Client: The target is a HigA family addiction module antidote protein from the Vibrio harveyi group.

Target sequence: MRSTKRKPCTVGEVLKLEFLEPLKISNADLAKAIGAHRNTVSNIINGKTALTSDLANKLAAALGNTPEFWLNIQHAVDVWDSKNTFEMTQKNIVPLVKLDSSMLAGGYALA

Starting minibinder: MELFEDADDPREILRLFLEQAEGMDRLEASPGHIALGKALREAYEESGDPEARRLFERYDAHRRELLEKYLATSPEYIERMLRAARELLR

Structure prediction before any mutation:
Amino acid sequence: MRSTKRKPCTVGEVLKLEFLEPLKISNADLAKAIGAHRNTVSNIINGKTALTSDLANKLAAALGNTPEFWLNIQHAVDVWDSKNTFEMTQKNIVPLVKLDSSMLAGGYALA
Amino acid sequence: MELFEDADDPREILRLFLEQAEGMDRLEASPGHIALGKALREAYEESGDPEARRLFERYDAHRRELLEKYLATSPEYIERMLRAARELLR
């Protein structure tokens, strides 16, 4: 079966394809509107910069939507990235919580 | 319940998208239409299926045409994209 989890649309993909291109807004226009360097906008579009709350607020103000719209898109990407990297991270960290399989059903709170 | 983004068959992707979108209000359905185009494109790229390519290209053409007239978050855009998806599934 080829059912696999697809990477969700990034903030940059949505910004470019659903807002900037249809509205004929250049990267430079957006950068000026939000008080950012032109490289900031290019980096968002190319997926090189993660969304911050400050940037989400600025995008929403400039484009007439909500910060939650942008933050939810980024959250889905972050969850997807976490799922794809968690096993590697887990191998490199010694757990502070050591769960015994015999305790999982209800012994979770044992000290 | 299977998410449409995880399905590989383009007609199943469309069916699942419509099922999920019809259970949501308009604000919740807006992100789904963005993901539909990506899922259809990736299904074609993974399989090489000419039907998957045709469905993606027709869907994307509708998306581009409608975005010339409506904002991506507008009720008008969302309603028309849902209609387009239904027609493609037929």
């Amino acid at each position: 079966m080829r059912s696999t989890k697809r990477k969700p649309c990034t903030v940059g993909e949505v910004l470019k394809l659903e807002f900037l291109e249809p509205l004929k807004i250049s990267n430079a226009d957006l950068a000026k509107a939000i008080g950012a360097h032109r490289n900031t906008v290019s980096n968002i579009i190319n997926g090189k910069t993660a969304l911050t709350s400050d940037l989400a607020n600025k995008l929403a103000a400039a484009l007439g939507n909500t910060p939650e719209f942008w933050l939810n898109i980024q959250h889905a990407v972050d969850v997807w990235d976490s799922k794809n990297t968690f096993e590697m991270t887990q191998k490199n960290i010694v757990p502070l919580v050591k769960l015994d399989s015999s305790m999982l059903a209800g012994g979770y709170a044992l000290a | 319940m299977e998410l449409f983004e995880d399905a590989d068959d383009p007609r199943e992707i469309l069916r699942l998208f419509l099922e999920q979108a019809e259970g949501m209000d308009r604000l919740e359905a807006s992100p789904g239409h963005i993901a539909l185009g990506k899922a259809l494109r990736e299904a074609y790229e993974e399989s090489g299926d000419p039907e998957a390519r045709r469905l993606f290209e027709r869907y994307d053409a509708h998306r581009r045409e409608l975005l010339e007239k409506y904002l991506a978050t507008s009720p008008e855009y969302i309603e028309r994209m849902l209609r387009a998806a239904r027609e493609l599934l037929r």

Consultant: Every structure and outcome here is computed by a predictive model, not measured.

Client: The binder's loop residue E5 makes a backbone hydrogen bond to target R6. Is predicted binding stronger or weaker with E5→W?

Consultant: Neither; about equal. The tryptophan keeps the backbone bond and lies against target R6 and P8, apparently to little benefit. The starting design remains the parent, the best so far, on which each new variant is built.

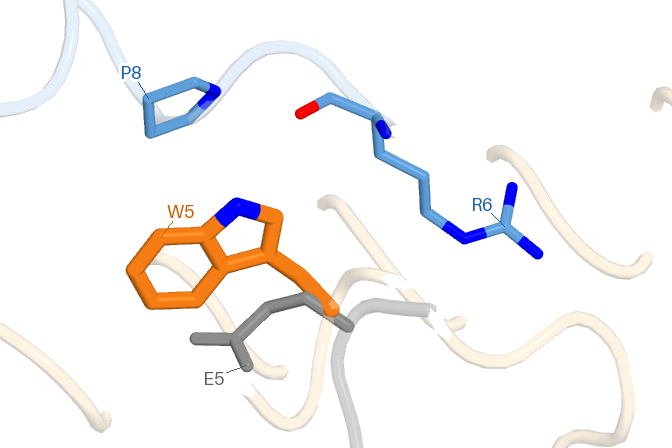
E5→W beside target R6 and P8, with the old side chain gray, the new one orange and target residues blue. In every panel, a dashed line is a polar contact in that particular model; the description keeps to bonds found in a majority of the models.

Client: In binder helix 3, R63 forms a salt bridge with target E18 and hydrogen-bonds to the target's L17 backbone, while L67 rests on target E18 and P22. Is R63→L + L67→W an improvement?

Consultant: No, a predicted regression. The variant has no reliable placement on the target. Leucine cannot make arginine's polar contacts, and tryptophan may be too bulky, so either could be responsible.

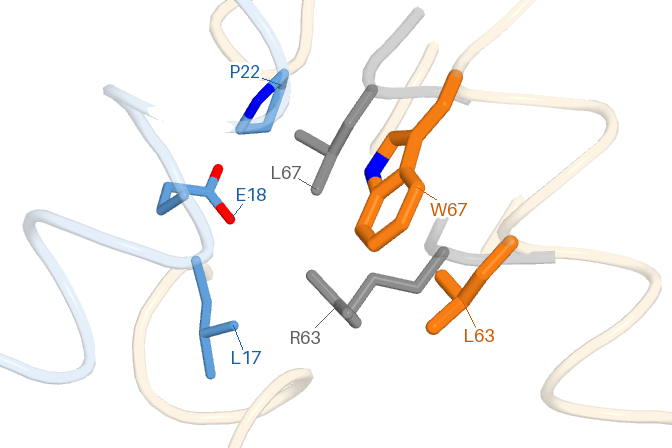
R63→L + L67→W with target L17, E18 and P22.

Client: In binder helix 2, K38 bonds to the backbone of target K7 and P8, touches P8 and C9, and pairs with E13. Binder S47 has no steady contact. Is K38→A + S47→W a downgrade?

Consultant: Yes, a predicted downgrade. The binding pose is uncertain. Alanine cannot supply lysine's reach or charge, a plausible cause, though the tryptophan may contribute.

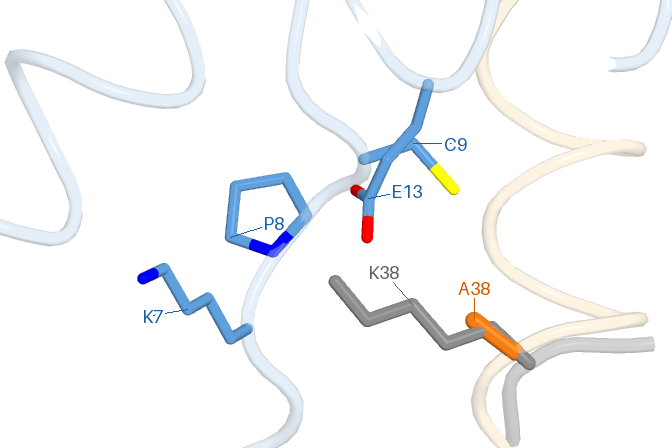
K38→A with target K7, P8, C9 and E13.

Client: Binder A72, in a loop, sits against target E18. Is binding lower or higher after A72→E?

Consultant: Lower, as modelled. No dependable pose emerges, but a larger, negative side chain beside the target's glutamate would probably be repelled.

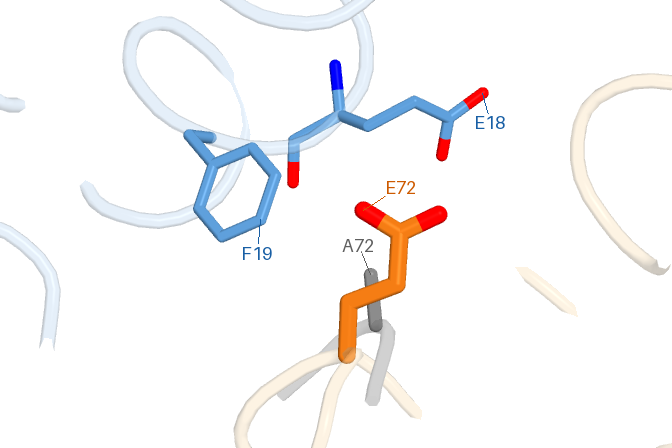
A72→E with target E18 and F19.

Client: P31, in binder helix 2, makes no lasting target contact. What's the likely effect of P31→I?

Consultant: A large predicted gain in binding. Isoleucine packs against target F69, N72 and I73. Binder L27, I34 and T73 gain contacts with target E68, F69 and N65 respectively, though binder E5 loses its backbone bond. Isoleucine probably covers a hydrophobic patch, and replacing proline may also steady the helix. This becomes the parent.

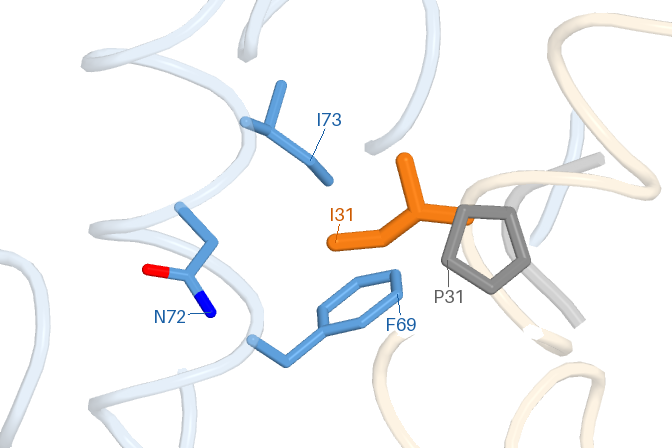
P31→I with target F69, N72 and I73.

Client: Binder L3, in a loop, has no steady contact, and S30, in helix 2, grazes target F69. Does L3→R + S30→A make binding stronger or weaker?

Consultant: Stronger, by prediction, and both mutations join the parent. Neither position changes its contacts, although binder E5 regains its backbone bond to target R6. Alanine may favor the helix, but neither mutation can be credited alone.

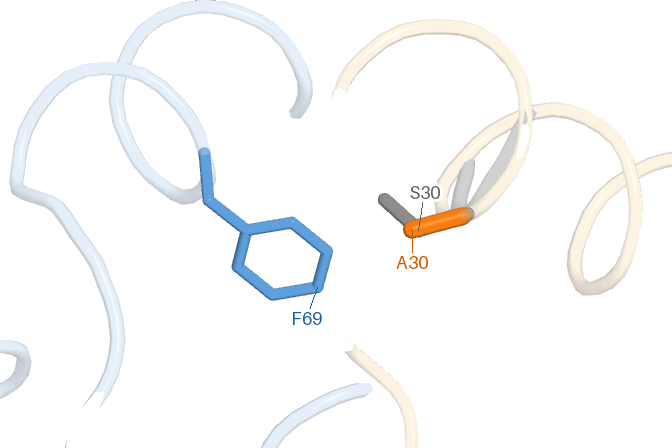
S30→A beside target F69.

Client: In binder helix 2, L27 touches target E68 and F69, and E42 lies against target R6 in a salt bridge. Does L27→Y + E42→K improve binding?

Consultant: No, a large predicted regression. There is no trustworthy pose to inspect. Lysine may repel target R6, and tyrosine may fit poorly in leucine's space.

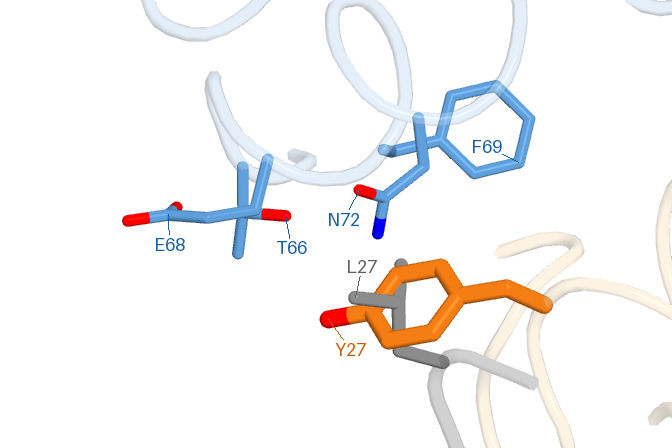
L27→Y with target T66, E68, F69 and N72.

Client: Binder R63 holds the target's E18 side chain and L17 backbone. Should R63→D be considered a downgrade?

Consultant: Yes, a large one in the predictions. Aspartate puts a negative charge near target E18, probably turning attraction into repulsion. As a lone mutation, it supports keeping a positive residue here.

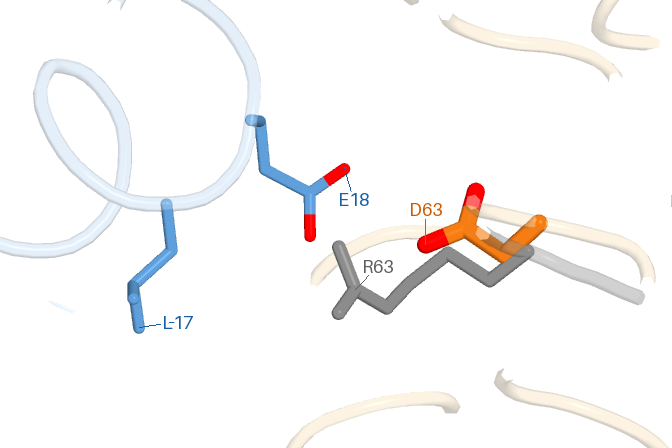
R63→D with target L17 and E18.

Client: Binder E46, in helix 2, pairs with target R6, and binder L67 meets target E18 and P22. Is binding lower or higher after E46→I + L67→R?

Consultant: Much lower, as computed. Isoleucine loses hold of target R6, while arginine bonds to target E18 and still touches P22. Binder A39 gains contact with target R6, but binder A72 and T73 lose target F19 and N65. The new salt bridge apparently cannot offset the losses, though either mutation could be at fault.

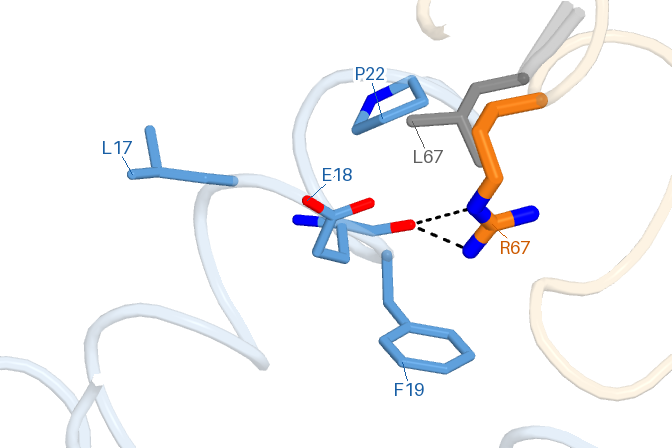
L67→R with target L17, E18, F19 and P22.

Client: Binder E42 pairs with target R6, and the binder's loop residue L71 leans on target L23. What's the likely effect of E42→L + L71→F?

Consultant: A large predicted loss. Leucine only brushes target R6, and phenylalanine only skims target L23, L63 and G64. The binder's N-terminal loop gains contacts, but its L67 and T73 lose target E18 and N65. Lost charge at 42, poorer fit at 71, or both may explain it.

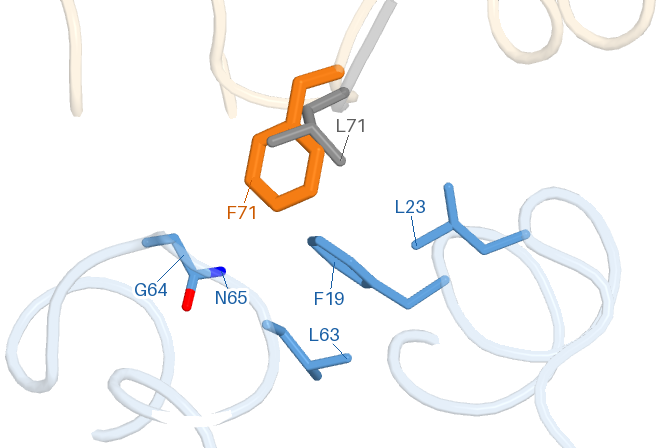
L71→F with target F19, L23, L63, G64 and N65.

Client: F56, in binder helix 3, has no consistent target contact. Stronger or weaker with F56→L?

Consultant: Weaker, by prediction. Leucine has none either, so contacts don't explain this. The ring may support the binder's own fold.

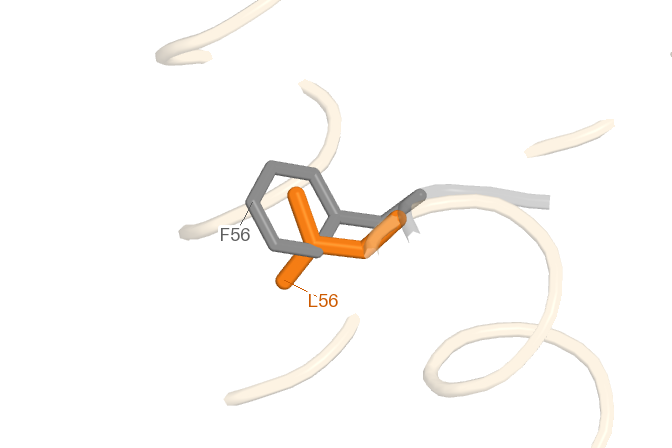
F56→L, with no target residue near enough to draw.

Client: Binder K38 engages target K7, P8, C9 and E13, and binder R63 engages target L17 and E18. Is K38→E + R63→I an improvement?

Consultant: No, a large predicted regression. The variant cannot be placed with confidence. Both mutations remove positive charges facing target glutamates, which probably matters, but their effects can't be separated.

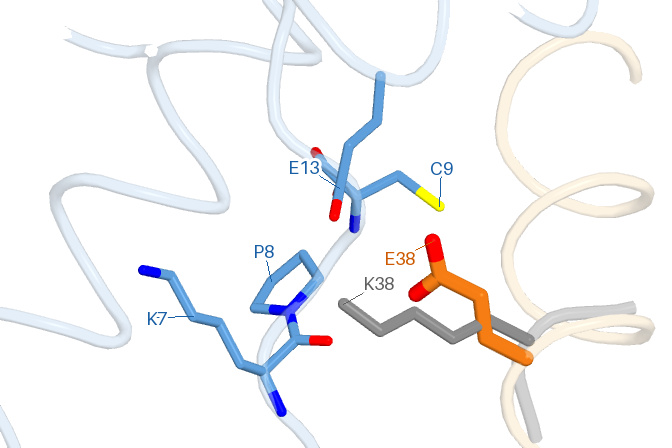
K38→E, laid onto the parent's pose, with target K7, P8, C9 and E13.

Client: In the parent, I31 contacts target F69 and I73, and binder A72 now contacts target F19. Is I31→F + A72→W a downgrade?

Consultant: Yes, a steep predicted downgrade. The pose is unresolved, but either aromatic ring may be too big for the space it inherits.

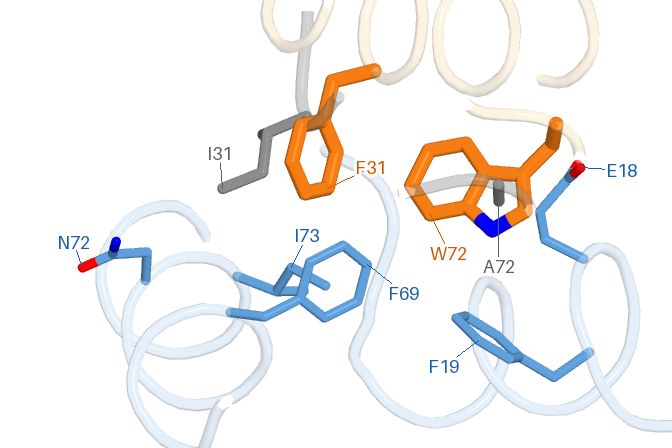
I31→F + A72→W with target E18, F19, F69, N72 and I73.

Client: Binder A30 just reaches target F69. Is binding lower or higher after A30→V?

Consultant: Far lower, as modelled. Valine presses on target F69, while binder I31 and I34 lose that ring and binder L27 loses target E68. The branched side chain seems to wedge its neighbors away.

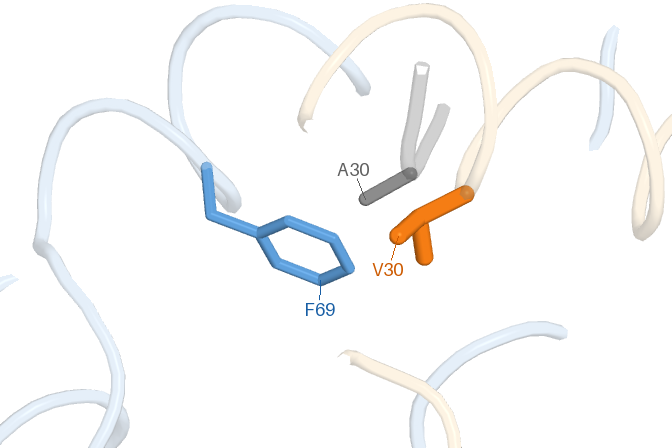
A30→V beside target F69.

Client: I34, in binder helix 2, nestles among target C9, V14, E18 and F69. What should we expect from I34→L?

Consultant: Likely no real change in predicted binding. Leucine trades target C9 for I73 and keeps the rest, suggesting that either aliphatic shape fits. The parent keeps isoleucine.

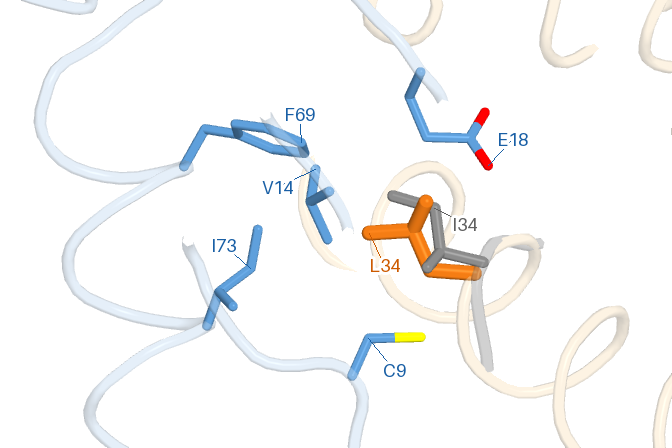
I34→L with target C9, V14, E18, F69 and I73.

Client: Binder E42 both touches target R6 and forms a salt bridge with it. Is E42→D stronger or weaker?

Consultant: Stronger, by prediction, so it is carried forward. Aspartate still touches target R6 without the salt bridge, and binder D8 picks up a bridge to that arginine. Binder R3 and E5 gain target T4, while binder K38 loses its bonds to target P8 and E13. The shorter acid may let the target's N-terminal stretch settle against the binder's loop.

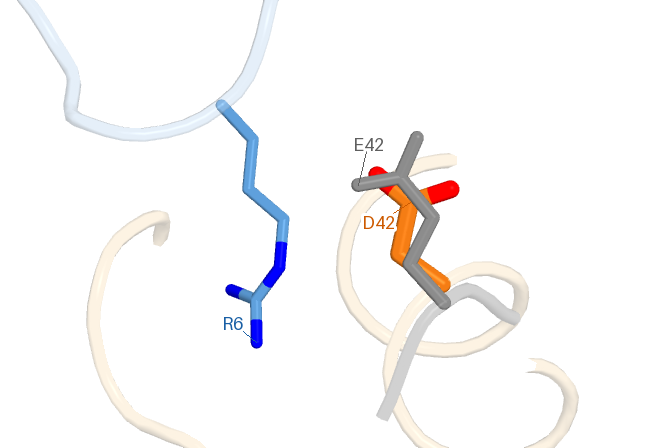
E42→D beside target R6.

Client: Which design ranks best overall?

Consultant: The one carrying L3→R + S30→A + P31→I + E42→D. Its predicted binding is far better than the starting design's, and its interface is modelled with confidence.

Final sequence: MERFEDADDPREILRLFLEQAEGMDRLEAAIGHIALGKALRDAYEESGDPEARRLFERYDAHRRELLEKYLATSPEYIERMLRAARELLR

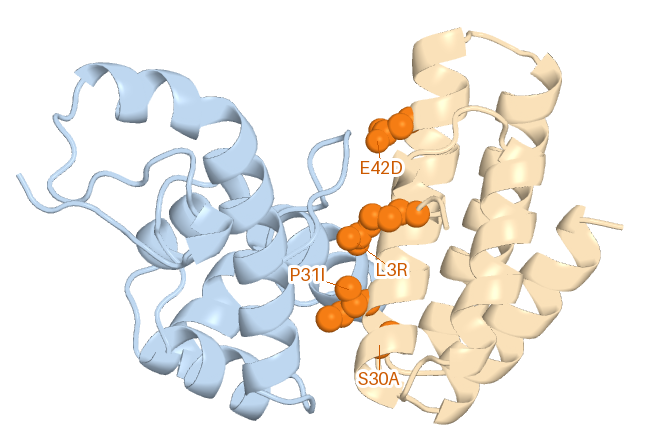
The whole final complex, with the target pale blue, the binder pale orange and side chains that differ from the start as orange spheres.

Client: What does this target want from a binder?

Consultant: The predictions favor medium aliphatic side chains around target F69 and I73. Binder I31 has the clearest support, alongside L27 and either isoleucine or leucine at 34. Position 30 does best kept small.

They also favor matched charges: binder R63 opposite target E18, and acids at binder 8, 42 and 46 around target R6, with aspartate preferred at 42. Binder K38 reaches target K7 through C9, binder residues 5 to 7 add backbone hydrogen bonds, and binder L67, L71, A72 and T73 complete the packing. The preferences at 27, 38, 46, 67 and 71 are less certain, since those positions change only in paired mutations.

The predictions disfavor acids at binder 63 or 72, valine at 30, and leucine in place of F56, even though that position has no steady target contact. No variant that adds an aromatic ring improves predicted binding, so close fit seems to count for more than bulk.